Scientist: The target is a bacterial cupin type-1 domain-containing protein: MNQPLKISLNSQNSFKLKDLTMKLSESEAFFDGNTEVHFHFSDLYMVISGKATVIIGNKFTGGVEIEDGEIRNCKIENPVKYEIKKGDLLLIPAGFAHKVKTGRFKFMQFVIKIPYGEVI

The starting minibinder is: MSEEEEKELKELVDLLIEVVLLLFKLQVGNAEEVEIKKREEDGYIVKLWVKVKKNGEDRYYLVIAYIDPETNDIKLKIDEIDEEEVQ

Colleague: Every structure here, and every gain, loss or tie in binding, is a computational estimate rather than a measurement.

Scientist: Phe24 and Gln27, in the binder's first helix, lie against target Leu17, and Gln27 also meets target Phe15. What does F24N+Q27K do to predicted affinity?

Colleague: Reduces it sharply, leaving no reliable bound structure. Losing an aromatic ring and adding charge probably suits this greasy patch poorly, though the two effects can't be separated.

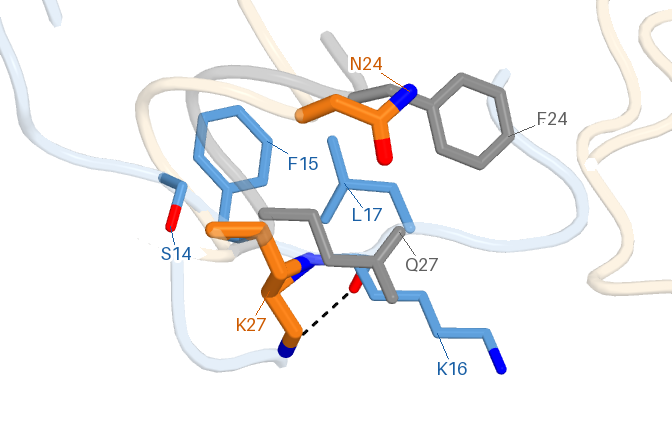
F24N+Q27K beside target Phe15 and Leu17, with old side chains gray, new ones orange and target residues blue. Throughout, dashed lines are the polar contacts of just the one model drawn; a bond that most other predictions lack is treated as absent in the text.

Scientist: Ile74, on the binder's fourth strand, pairs its backbone with target Met22 and contacts target Met22 and Phe110. Is the predicted binding worse after I74Y?

Colleague: No, it's better, and the edit stays. Tyr74 keeps those contacts, while binder Asn72 now pairs with target Leu24 and binder Thr71 hydrogen-bonds to target Lys23. Binder Leu12 loses target Phe110, and binder Leu15 loses target Ile48. The ring may seat the strand so that its pairing extends.

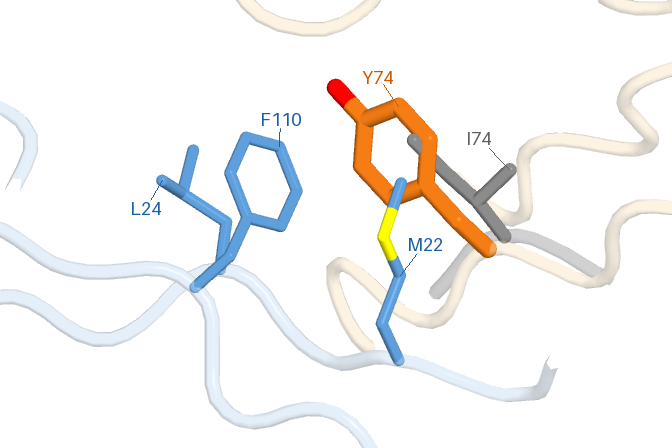
I74Y with target Met22, Leu24 and Phe110.

Scientist: On the binder's helix, Glu18 grazes target Ile48 and Lys86, while Leu26 contacts target Leu9, Phe15 and Leu89. Does E18G+L26A give better predicted affinity than the best design so far?

Colleague: No, far poorer, with no dependable placement. Glycine may loosen the helix, and alanine probably leaves a hydrophobic gap.

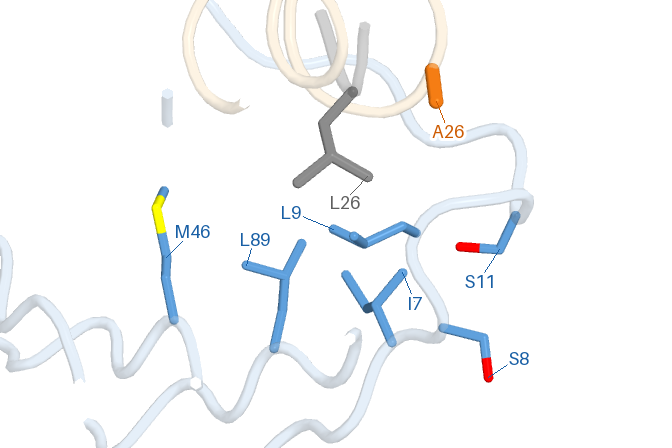
L26A near target Ile7, Leu9 and Leu89.

Scientist: Binder Leu76 pairs with target Leu20 and nestles against target Leu20 and Met22. Would dropping E18V+L76F mean missing a better binder?

Colleague: No, predicted binding falls steeply and the docking becomes uncertain. Valine favors helices less than glutamate does, and phenylalanine may be too bulky here.

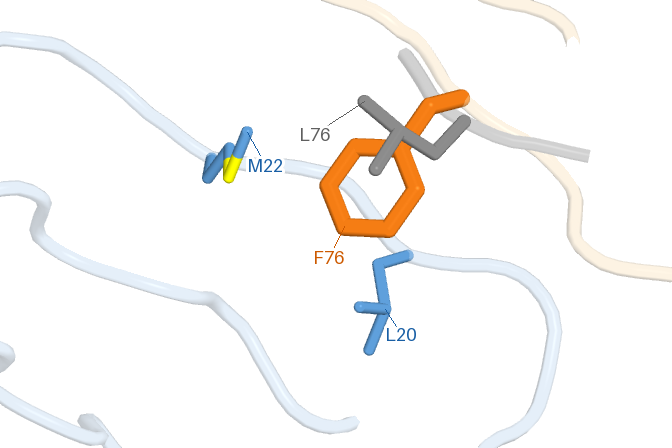
L76F overlaid on the earlier design's pose, with target Leu20 and Met22.

Scientist: The binder's loop residue Thr71 hydrogen-bonds to target Lys23, and its strand residue Lys75 brushes target Leu20 and Thr21. How does T71Q+K75Q affect predicted affinity?

Colleague: It lowers it. Both glutamines keep the old interactions, so the contacts don't explain the decline.

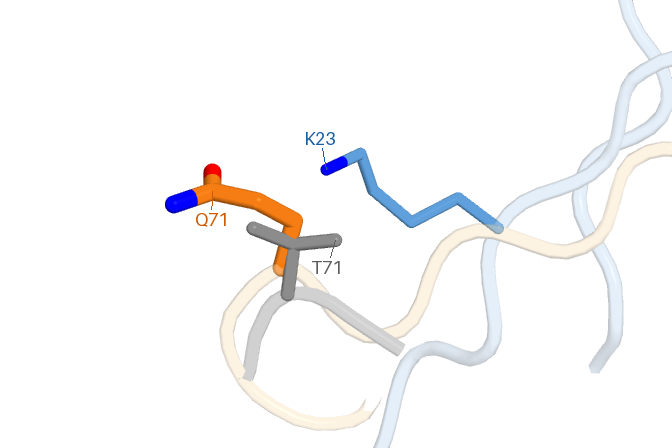
T71Q beside target Lys23.

Scientist: The binder's helical Leu15 rests on target Leu24, Met108 and Phe110, with Glu18 a turn along. Does L15I+E18I make a worse binder in the predictions?

Colleague: Yes, much worse, with no trustworthy complex. Isoleucine branches close to the backbone, which could strain the helix or spoil the fit at position 15.

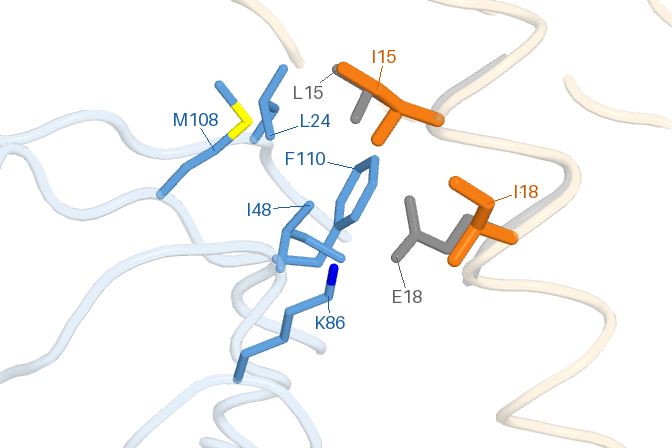
L15I+E18I with target Leu24, Ile48, Lys86, Met108 and Phe110.

Scientist: Val19, in the binder's helix, sits against target Met22, Met46 and Phe110. Does V19W improve predicted affinity?

Colleague: No, it's far poorer, and no convincing arrangement emerges. Tryptophan is probably too large for the space between the helix and the target's sheet.

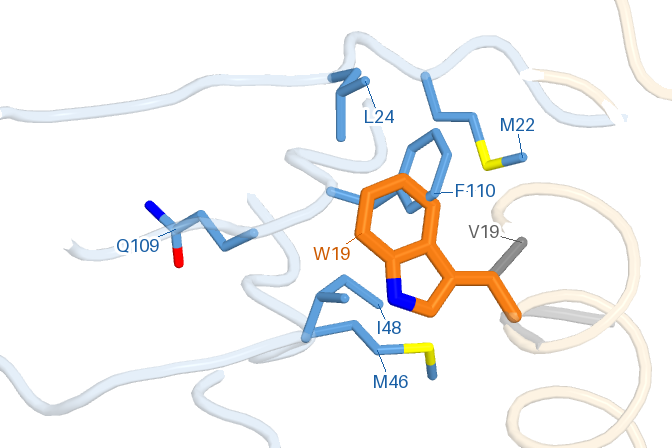
V19W overlaid on the earlier design's pose, near target Met22, Met46 and Phe110.

Scientist: Binder Phe24 and Gln27 both touch target Leu17, and Gln27 also hydrogen-bonds to its backbone and meets target Phe15. Would skipping F24A+Q27K cost us a better binder?

Colleague: No, predicted binding drops heavily, without a credible pose. Alanine fails to rescue what asparagine lost, but both variants also carry Lys27, so the cause remains ambiguous.

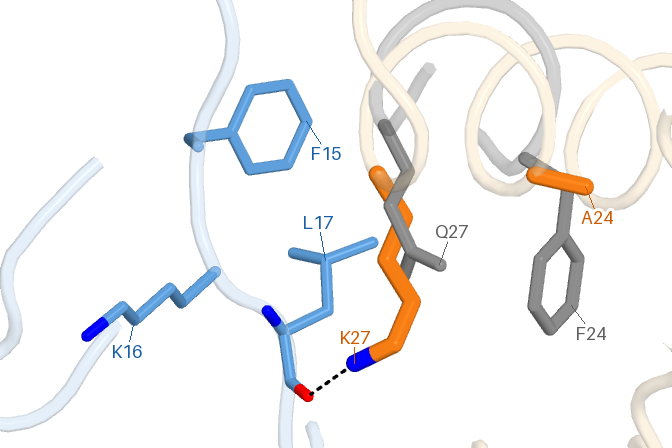
F24A+Q27K beside target Phe15, Lys16 and Leu17.

Scientist: The binder's helical Glu6 has no lasting target contact, while Val19 faces target Met22, Met46 and Phe110. What does E6K+V19A do to predicted affinity?

Colleague: Raises it, so both edits carry forward. Lys6 also stays clear of the target. Ala19 retains only target Phe110, but binder Leu22 now reaches target Gly87. A small, helix-friendly residue may let the helix settle closer, although Lys6 could contribute too.

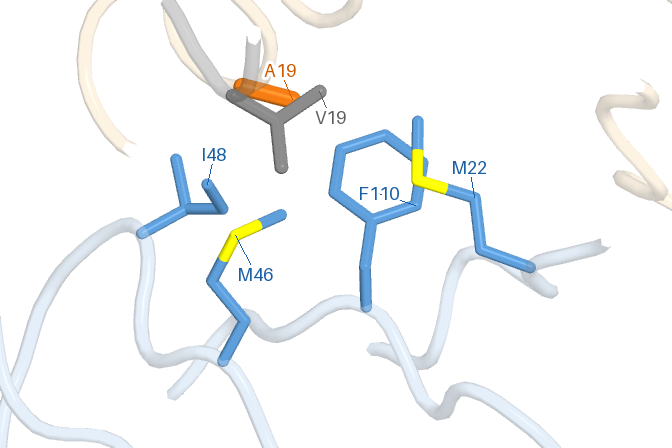
V19A with target Met22, Met46, Ile48 and Phe110.

Scientist: Along the binder's strand, Leu76 lies on target Leu20 and Met22, and Ile78 touches target Lys18 and hydrogen-bonds to target Asp19. Is predicted binding weaker after L76F+I78V?

Colleague: Yes, much weaker. The hydrogen bonds survive, both new side chains reach target Leu17, and binder Leu23 gains target Phe15. These contacts don't account for the loss, and added contact evidently needn't mean a better fit.

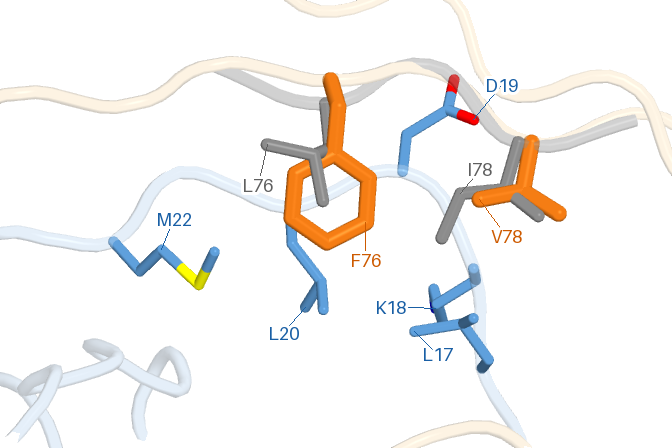
L76F+I78V with target Leu17, Lys18, Asp19, Leu20 and Met22.

Scientist: Leu16, on the binder's helix, only skims target Met22. Does L16V give better predicted affinity?

Colleague: No, poorer. Val16 makes no consistent target contact. With so little contact to lose, weaker helix formation or packing within the binder may be responsible.

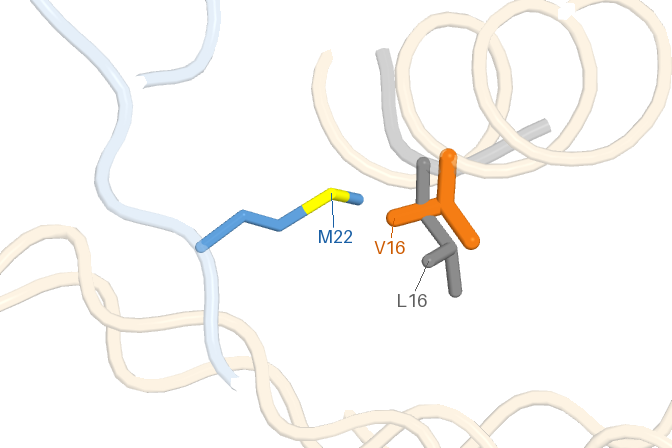
L16V near target Met22.

Scientist: Binder Ala19 touches target Phe110, and the binder's loop residue Val28 lightly meets target Asn13 and Ser14. Would leaving out A19M+V28K forfeit a better binder?

Colleague: No, predicted binding declines. Met19 adds target Met22 and Met46, and Lys28 grazes target Ser14 and Phe15, but binder Leu76 loses its packing against target Leu20. Bulk at 19 may push the strand away, though Lys28 isn't ruled out.

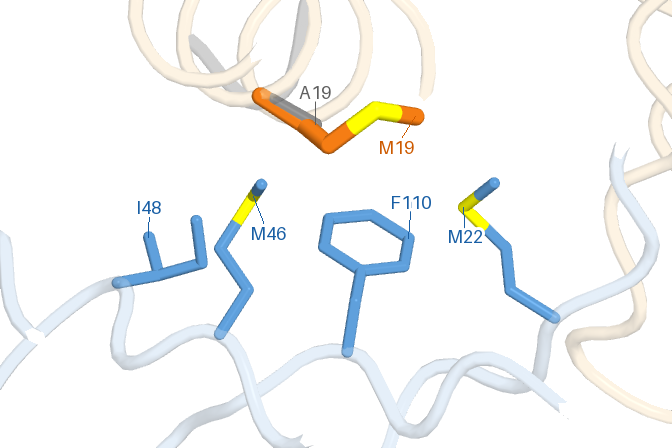
A19M with target Met22, Met46, Ile48 and Phe110.

Scientist: The binder's helical Lys25 leans on target Leu9, and its Leu76 on target Leu20 and Met22. What happens to predicted affinity with K25Y+L76F?

Colleague: It plunges, and the binder has no reliable position. Every variant containing Phe76 fares badly, which suggests the ring fits poorly, though it never appears alone.

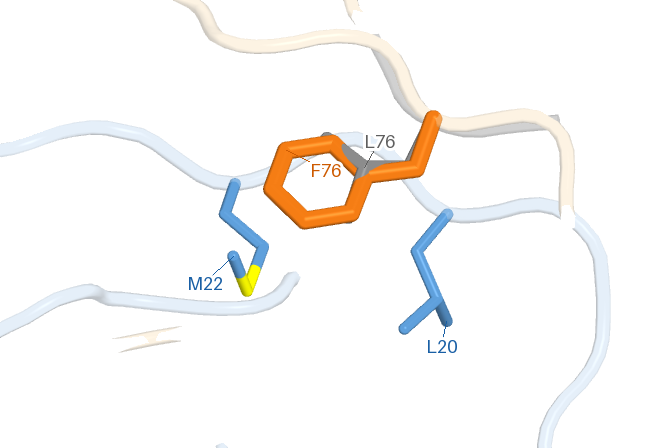
L76F with target Leu20 and Met22.

Scientist: Binder Gln27 makes a backbone bond with target Phe15 and touches target Leu17, while binder Tyr74 covers target Met22 and Phe110. Is Q27K+Y74I predicted to bind worse than the best design so far?

Colleague: Yes, far worse. Lys27 lies against target Phe15 and Leu17 without that bond. Ile74 keeps the local contacts, but binder Asn72 lets go of target Leu24. Both ends of the interface may be weakened.

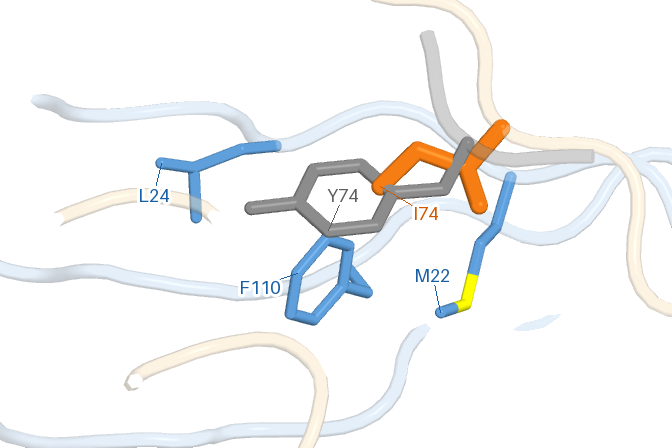
Y74I with target Met22, Leu24 and Phe110.

Scientist: And Y74I alone, replacing just that ring against target Met22 and Phe110? Does it give better predicted affinity?

Colleague: No, poorer. Binder Asn72 again loses target Leu24, despite new contacts elsewhere, such as binder Leu12 reaching that residue. This supports tyrosine's role in extending the pairing. The drop is smaller than with Q27K included, so Lys27 appears harmful too.

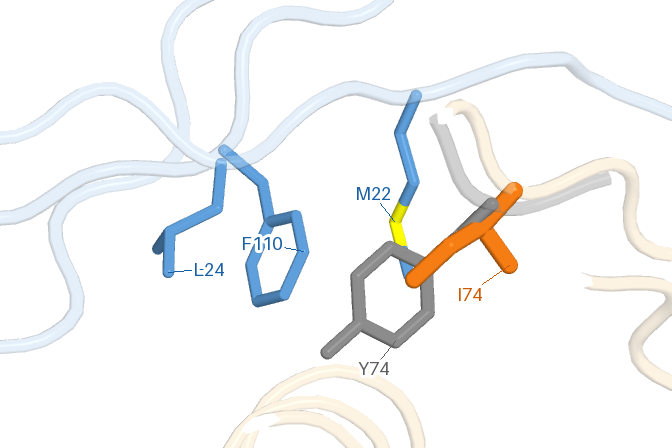
Y74I on its own, beside target Met22, Leu24 and Phe110.

Scientist: On the binder's strand, Tyr74 rests on target Met22 and Phe110, and Lys77 on target Asp19. Would passing over Y74G+K77L mean missing a better binder?

Colleague: No, predicted binding is much weaker. Gly74 keeps only its backbone bond, and Leu77 still touches target Asp19. The binder shifts, pulling its Leu15 off target Leu24, Met108 and Phe110. Losing the ring probably removes an anchor, while leucine gives up a positive charge beside aspartate.

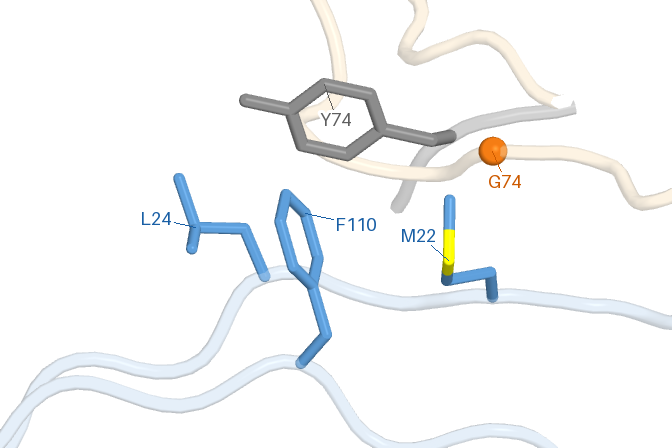
Y74G with target Met22, Leu24 and Phe110.

Scientist: In the binder's helix, Glu11 has no persistent target contact, and Leu26 sits against target Leu9, Phe15 and Leu89. What does E11R+L26H do to predicted affinity?

Colleague: Raises it, and both are kept. Arg11 forms a salt bridge with target Glu26. His26 retains leucine's partners, adds target Ile7 and Ser8, and hydrogen-bonds to the backbone of target Gly87. Histidine offers both a flat packing surface and polar nitrogens, which plausibly suits this pocket. Either edit could supply the gain.

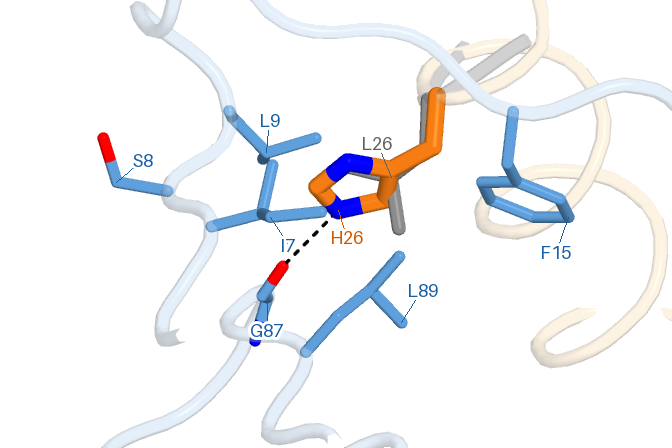
L26H with target Ile7, Ser8, Leu9, Phe15, Gly87 and Leu89.

Scientist: The binder's helical Leu23 contacts target Leu17, Leu20 and Met46, and its loop residue Asn30 brushes target Asn10 and Ser11. Does L23D+N30W worsen predicted binding?

Colleague: Yes, severely, and no dependable complex remains. Burying aspartate among hydrophobic side chains is the likely cost, although tryptophan may also disturb the loop.

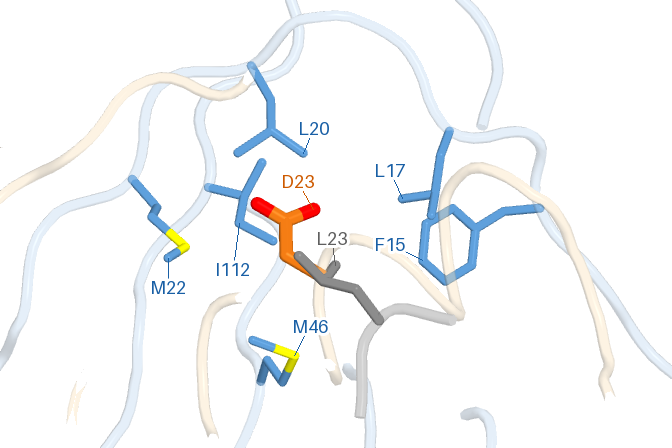
L23D overlaid on the earlier design's pose, near target Leu17, Leu20 and Met46.

Scientist: Which design comes out best overall?

Colleague: The one carrying E6K+E11R+V19A+L26H+I74Y, with a confidently modelled interface and far better predicted binding than the start: MSEEEKKELKRLVDLLIEAVLLLFKHQVGNAEEVEIKKREEDGYIVKLWVKVKKNGEDRYYLVIAYIDPETNDYKLKIDEIDEEEVQ

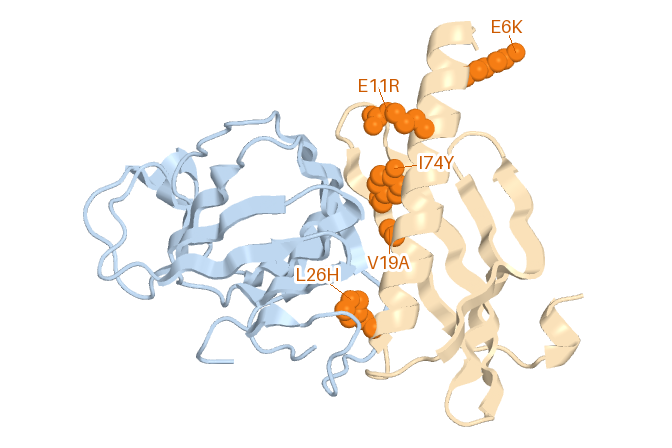
The final complex, with the target pale blue, the binder pale orange and the side chains that differ from the start as orange spheres.

Scientist: So what does this target want from a binder?

Colleague: The predictions favor a strand that pairs with target Leu20, Met22 and Leu24, beside a helix covering the neighboring hydrophobic surface. On the binder's strand, they favor tyrosine at 74 against target Met22 and Phe110, and leucine at 76.

On the binder's helix, the favored pattern is leucines at 15, 22 and 23, a small residue at 19, and Phe24 and Gln27 against target Leu17. Histidine at 26 can reach the backbone of target Gly87, and arginine at 11 can pair with target Glu26. Many of these preferences rest on paired edits, so individual contributions remain uncertain.

The predictions argue against bulk at binder positions 19 and 76, isoleucine or glycine at 74, lysine at 27 and buried charge at 23. Variants putting glycine, valine or isoleucine into the helix at 15, 16 or 18 also fare worse, even where the original residue hardly touches the target.